# Substitutions in a minibinder against Na(+)-translocating NADH-quinone reductase subunit B

The target was Na(+)-translocating NADH-quinone reductase subunit B from Gammaproteobacteria.

Target sequence: MKMTLHEIQALDYPVDKLMLVSICGTAYQVFAEDQGVHFAIYDDNGDVLKSKNLESAKDLIKDLKCKRSVLYQQLPYDEACVSNGEMSPAMEIPLGLH

Starting binder: SNENRAKVIAILEIMIALKEKMEAIIKAAGGKLSEEQEEEIFRLKIKFKGEMHKAGKLLSKEEDKEFKKLGKKMIRELNQ

Predicted complex (target, then binder):
Amino acid sequence: MKMTLHEIQALDYPVDKLMLVSICGTAYQVFAEDQGVHFAIYDDNGDVLKSKNLESAKDLIKDLKCKRSVLYQQLPYDEACVSNGEMSPAMEIPLGLH
Amino acid sequence: SNENRAKVIAILEIMIALKEKMEAIIKAAGGKLSEEQEEEIFRLKIKFKGEMHKAGKLLSKEEDKEFKKLGKKMIRELNQ
């Protein structure tokens, strides 16, 4: 499932969650969760929407309608998995934009 | 108030039509949705949620709470 930034901007209601996901600390992707469905946000060319830094990524989503927004930080697998094994090694940091 | 009531009834009629369309897709699938069918249902749920949001602007807080309960029940019924 994919939606463009334009489609998200055109929604008449807030999505349940927006997530900024860091890629190797050098880029950010935007994911959304709504009604139990997770999907990446794309540009109008069909490419995954990317932002070069956190500030630019925040600017992209600050005007989008959502109930909450988070920074999704992926932890190294070997550090997190040692303790649980069932969980993805990640944390969600509230952004406070919404 | 009579205008708002008529608008909310019209919104509910649209929500019912959307629910019926989603039910038809699920019935046609016979138990496992294709990726295309899952996307179509999700896009219909987007329209459904948008109509619920419109109704909330016309209703009191108490009426909106009850309307949202109805909308959630309608969506739960899709999963049977």

All structures and effects on binding here were computed, and none was measured in an experiment.

## I46M

The way I read the models, I46M was a gain for predicted binding. On the binder's second helix, I46 lay against the target's M3 and Y13. Methionine kept both and also reached the target's L11, so its longer, flexible side chain probably filled this hydrophobic patch better. This candidate became the reference, the design on which further substitutions were made.

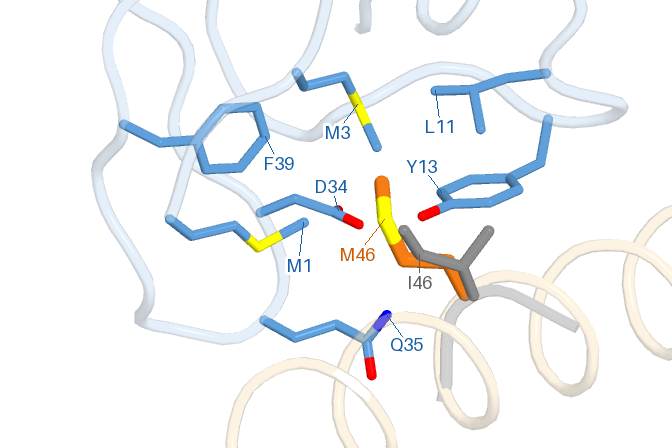
I46M, with the old side chain in gray, the new one in orange and target residues, including M3, L11 and Y13, in blue. Each close-up shows one of several predicted models, with close polar atoms joined by dashes; the description keeps to bonds found in a majority of the models.

## G50L

Compared with the reference, G50L was predicted to reduce affinity sharply. G50, a helical turn beyond M46, only grazed the target's D12 and Y13, and the leucine variant could not be placed reliably. There may have been no room for a bulky side chain beside that loop, and glycine stayed.

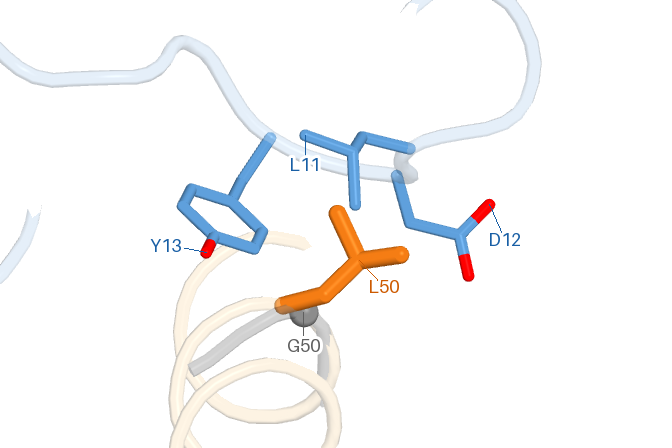
G50L overlaid on the earlier pose, beside target L11, D12 and Y13.

## E39P/K54Y

E39P/K54Y yielded a much looser binder in the predictions and was dropped. The binder's E39 had rested on target M1, while its K54 formed a salt bridge with target D12. No convincing complex remained. Proline could have disturbed the second helix, and tyrosine could not supply the charge, but the two effects were not separated.

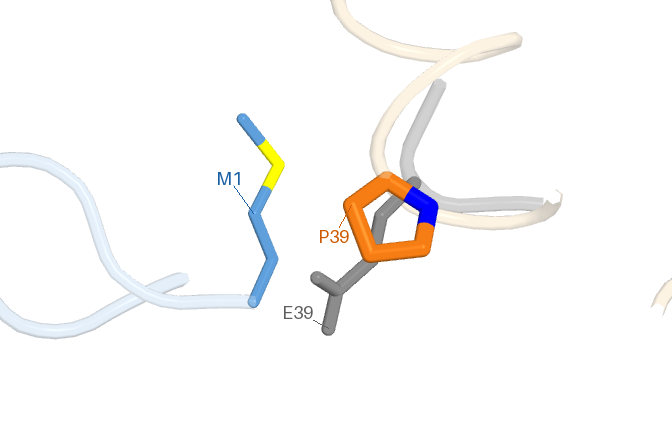
E39P overlaid on the earlier pose, beside target M1.

## K19H/K49F

Carrying K19H/K49F, the binder was expected to attach far less firmly, so the reference stood. K19, on the first helix, had no consistent target contact, whereas K49, on the second, formed salt bridges with the target's D16 and D34. I suspected the loss of those bridges, though a double substitution with an uncertain binding mode could not establish that.

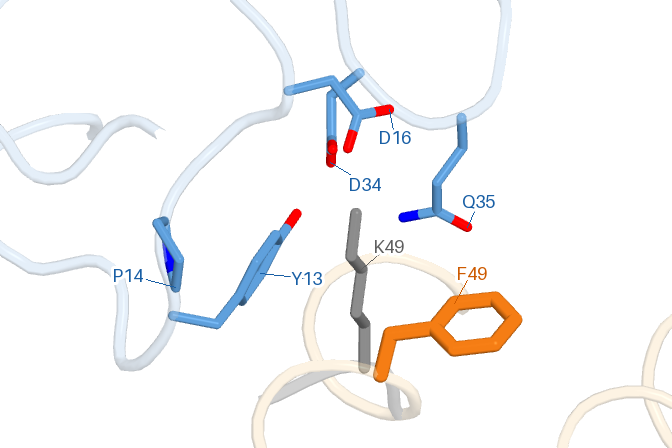
K49F overlaid on the earlier pose, with target Y13, D16, D34 and Q35.

## F42W

As a variant of the reference, F42W was a much weaker predicted binder and was discarded. F42 nestled among the target's M1, D34, Q35, V37 and F39. Tryptophan gave no dependable pose despite being aromatic too, which suggested that its larger ring system did not fit.

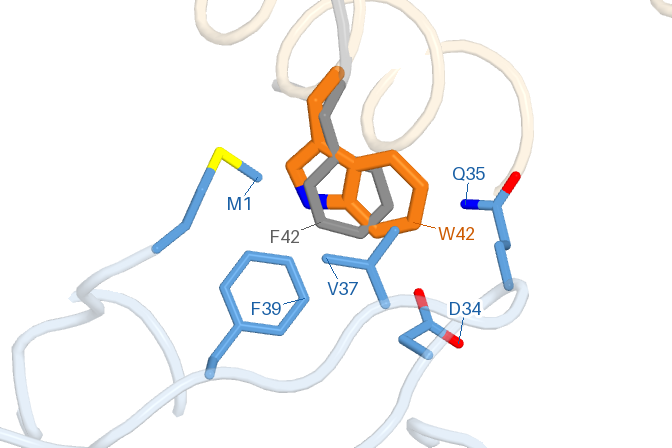
F42W among target M1, D34, Q35, V37 and F39.

## K49R

I read K49R as a gain for modelled binding, and it joined I46M in the reference. Like lysine, arginine lay against the target's Y13 and Q35 and paired with D16 and D34, close to the target's positive K67. The unchanged contacts did not explain the gain, although the broad guanidinium group may have spanned the acidic pair better.

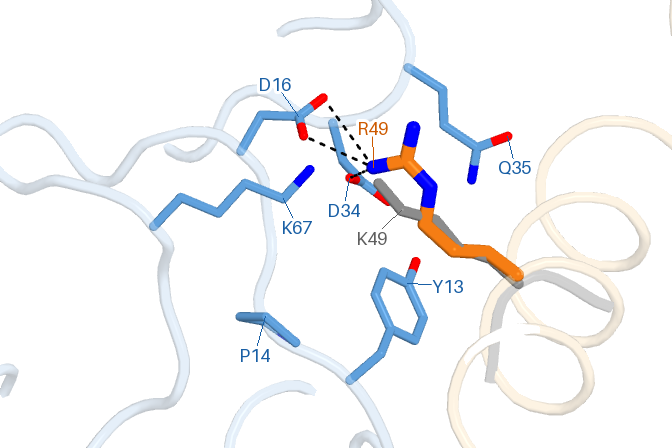
K49R with target Y13, D16, D34, Q35 and K67.

## M46H

Against the updated reference, M46H was predicted to cut affinity severely. Methionine had touched the target's M3, L11 and Y13, while histidine left the binder's placement unresolved. A rigid, polar ring was presumably a poor match for that greasy surface, and M46 was retained.

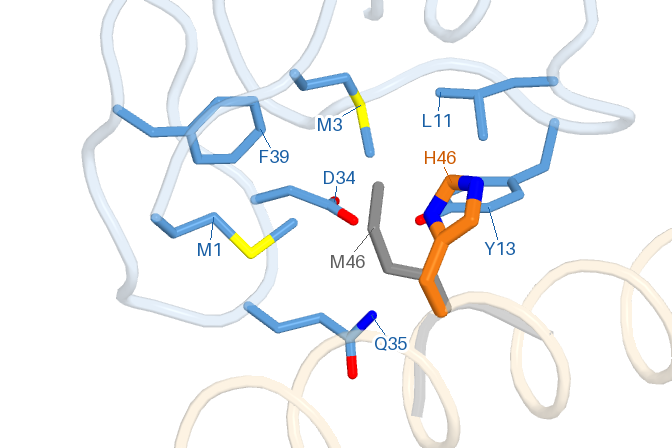
M46H overlaid on the earlier pose, near target M3, L11 and Y13.

## F42D

F42D produced a far looser computed binder and went no further. The phenyl ring that had covered the target's M1, V37 and F39 was gone, and no credible pose emerged. Aspartate probably both sacrificed hydrophobic packing and brought a negative charge close to target D34.

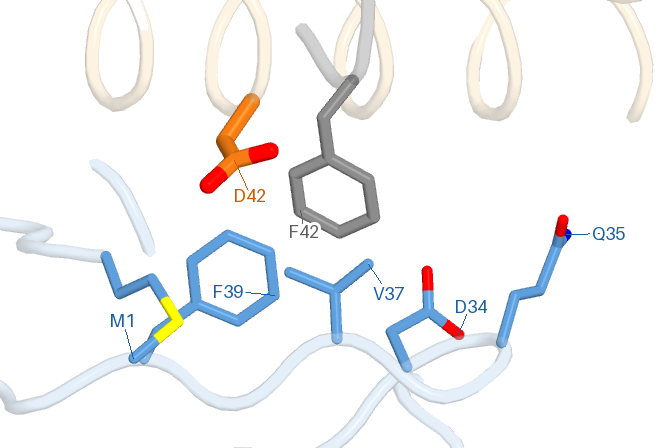
F42D with target M1, D34, V37 and F39.

## F42H

With F42H, the binder was predicted to hold on much less firmly, so phenylalanine stayed. Histidine still touched the target's M1, V37 and F39 and made a hydrogen bond to the D34 backbone, but lost the packing against D34 and Q35. Apparently that bond could not compensate for a smaller, more polar ring.

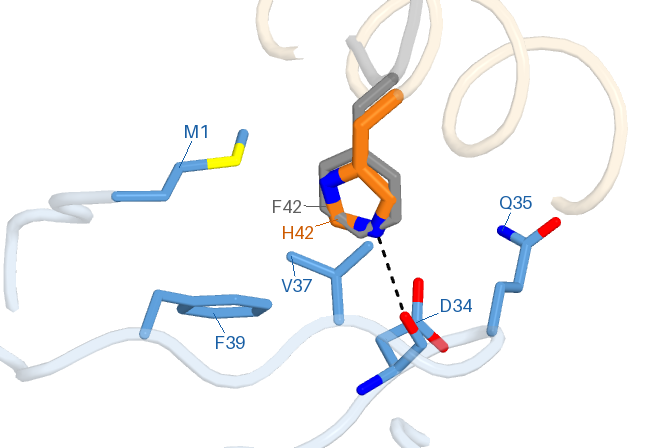
F42H among target M1, D34, Q35, V37 and F39.

## R43I

The R43I candidate was a far weaker binder in the models and was set aside. R43 had leaned on the target's M1, hydrogen-bonded to the K2 backbone and formed a salt bridge with E7. An isoleucine side chain could make neither polar interaction, a likely reason why no well-defined complex was found.

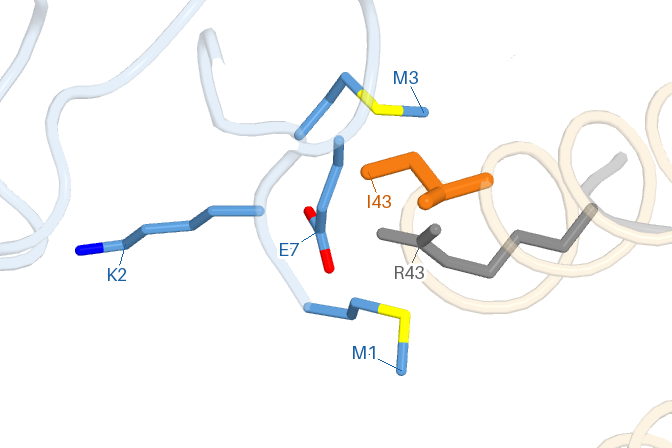
R43I beside target M1, K2, M3 and E7.

## F42L/R43T

To my eye, F42L/R43T was a heavy loss for predicted binding, and neither substitution was kept. Leucine offered less surface to the target's V37 and F39, and threonine lacked the reach and charge to pair with target E7. The binding mode was uncertain, and leucine's own share of the loss remained unknown.

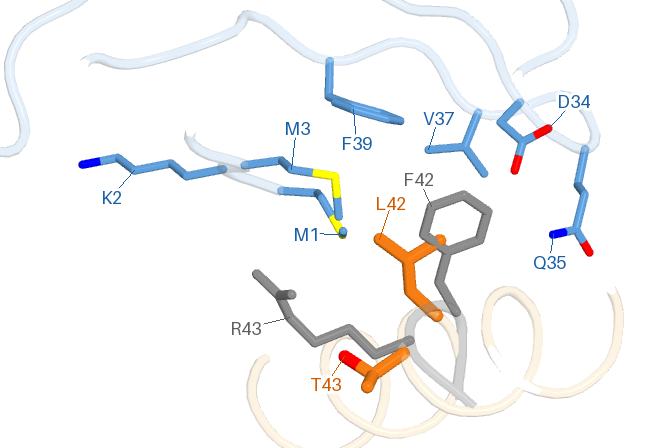
F42L/R43T overlaid on the earlier pose, with target M1, K2, V37 and F39.

## E39K/K45M

Relative to the reference, E39K/K45M was predicted to lower affinity greatly and was rejected. One substitution reversed a charge beside target M1, and the other replaced a second-helix lysine that had a backbone hydrogen bond with target Q35. With no trustworthy pose, the contacts did not show which mattered.

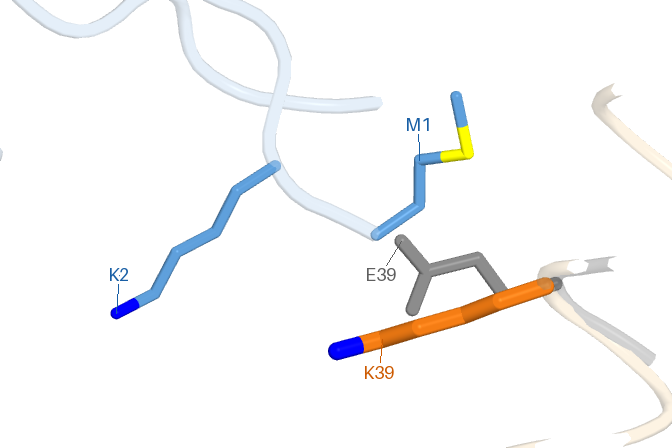
E39K overlaid on the earlier pose, beside target M1 and K2.

## E39K/M46E

Applied to this binder, E39K/M46E gave much looser modelled binding and no settled pose, leaving the reference unchanged. Glutamate put a charge where methionine had met the target's M3, L11 and Y13, which was plausibly costly. However, E39K had also been part of the previous losing pair and could have contributed.

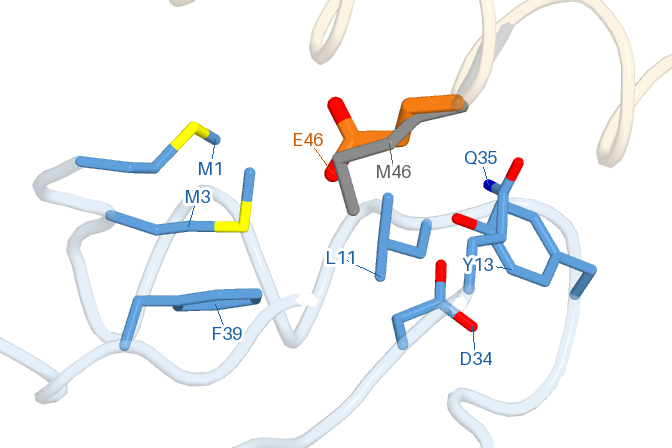
M46E overlaid on the earlier pose, near target M3, L11 and Y13.

## K45T

Carrying K45T, the binder was expected to attach less firmly, and lysine was kept. Threonine made a hydrogen bond to target Q35 in place of the earlier backbone one, so the contacts offered little explanation. A β-branched residue may simply have suited the helix less well.

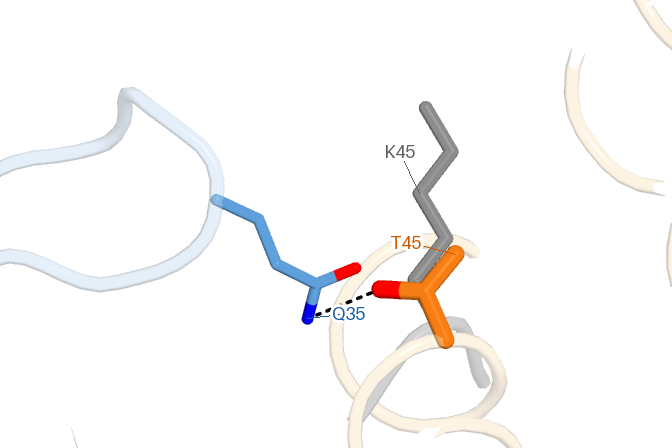
K45T next to target Q35.

## E39V

As a variant of the reference, E39V was a weaker predicted binder and was not adopted. Glutamate had lain against target M1, whereas valine made no lasting contact with the target. Losing that contact probably accounted for the decline.

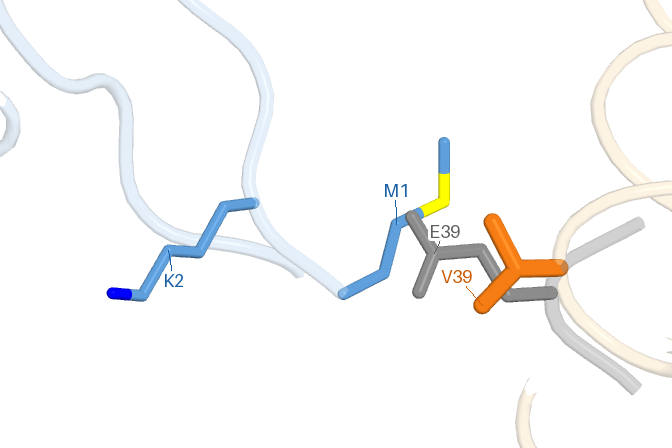
E39V near target M1 and K2.

## R49Q

As I saw it, R49Q was a large loss for computed binding, so arginine remained. Glutamine could still donate hydrogen bonds, but had no charge to offer the target's D16 and D34. The binder could no longer be positioned with confidence, consistent with those salt bridges helping to anchor it.

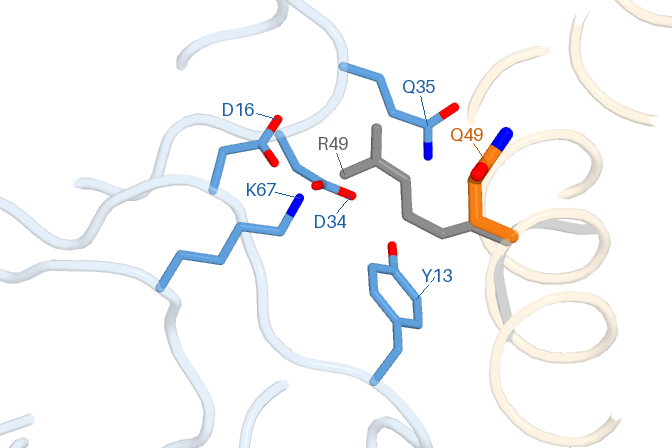
R49Q overlaid on the earlier pose, with target Y13, D16, D34 and K67.

## R43H/R49F

R43H/R49F was predicted to leave affinity far below that of the reference and was abandoned. It removed both the arginine paired with target E7 and the one paired with target D16 and D34. No reliable complex was obtained, and either change could have been responsible.

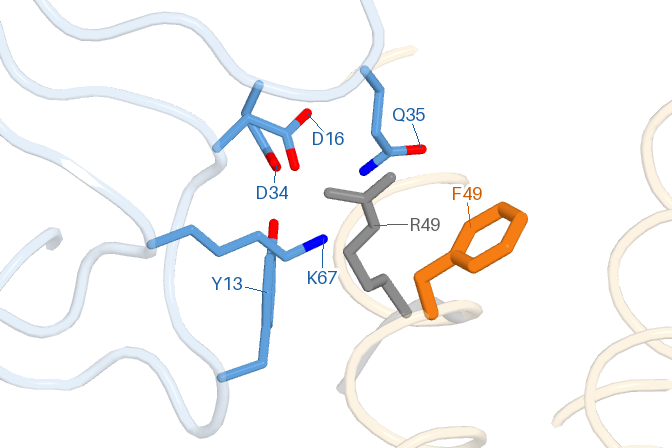
R49F overlaid on the earlier pose, with target Y13, D16, D34 and Q35.

## E39D/H53Y

E39D/H53Y yielded a tighter predicted binder and became the reference. D39 kept the contact with target M1, and Y53 lay against the target's Y13 and P14 as histidine had. Tyrosine's larger ring may have packed better there, but the partners were unchanged and neither substitution was tried alone, so I could credit only the pair.

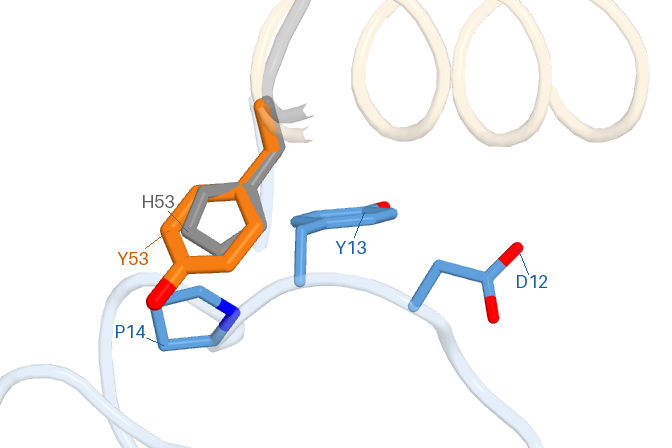
H53Y beside target D12, Y13 and P14.

## R49F

With R49F on this new reference, the binder was expected to attach less firmly, and arginine was retained. Phenylalanine still touched the target's Y13 and Q35 but lost the salt bridges to D16 and D34. Nearby, the binder's F42 gained a backbone hydrogen bond with target Q35, while the binder's K45 traded its own for packing against that residue. These adjustments seemingly did not make up for the missing charge.

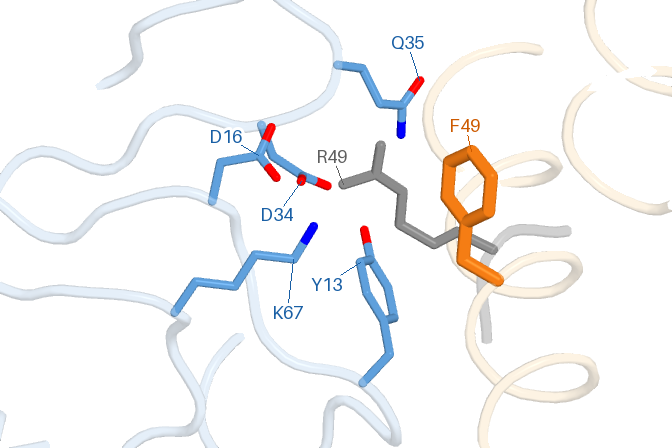
R49F with target Y13, D16, D34, Q35 and K67.

## The final design and what the target wanted

The best design carried E39D/I46M/K49R/H53Y. It had a confidently modelled interface and was predicted to bind far better than the start.

Final binder: SNENRAKVIAILEIMIALKEKMEAIIKAAGGKLSEEQEDEIFRLKMKFRGEMYKAGKLLSKEEDKEFKKLGKKMIRELNQ

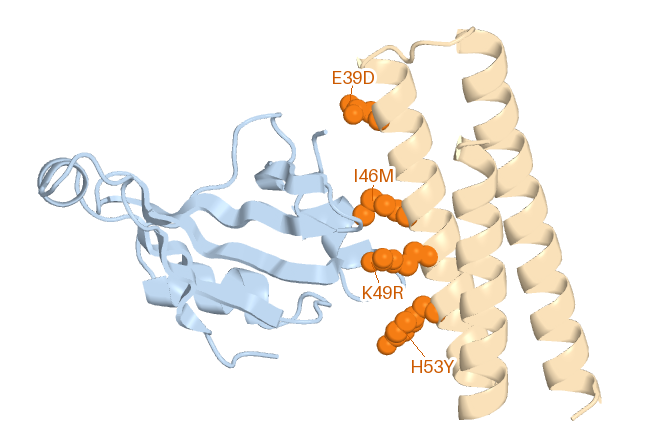
The final complex, with the target in pale blue, the binder in pale orange and the side chains that differ from the start as orange spheres.

The predictions favored a second helix that combined closely fitted hydrophobic residues with positive charges. At binder position 42, phenylalanine suited the target's M1, V37 and F39 better than larger, polar or acidic alternatives, and at 46, methionine best covered the target's M3, L11 and Y13. Arginine was preferred at 43, facing target E7 and the K2 backbone, and at 49, facing target D16 and D34.

Around that core, the models favored keeping the binder's K45 beside target Q35, and combining D39, against target M1, with Y53, against target Y13 and P14. They argued against bulk at binder position 50, polar residues at 42 or 46, loss of positive charge at 43 or 49, and the β-branched replacements tried at 39 and 45.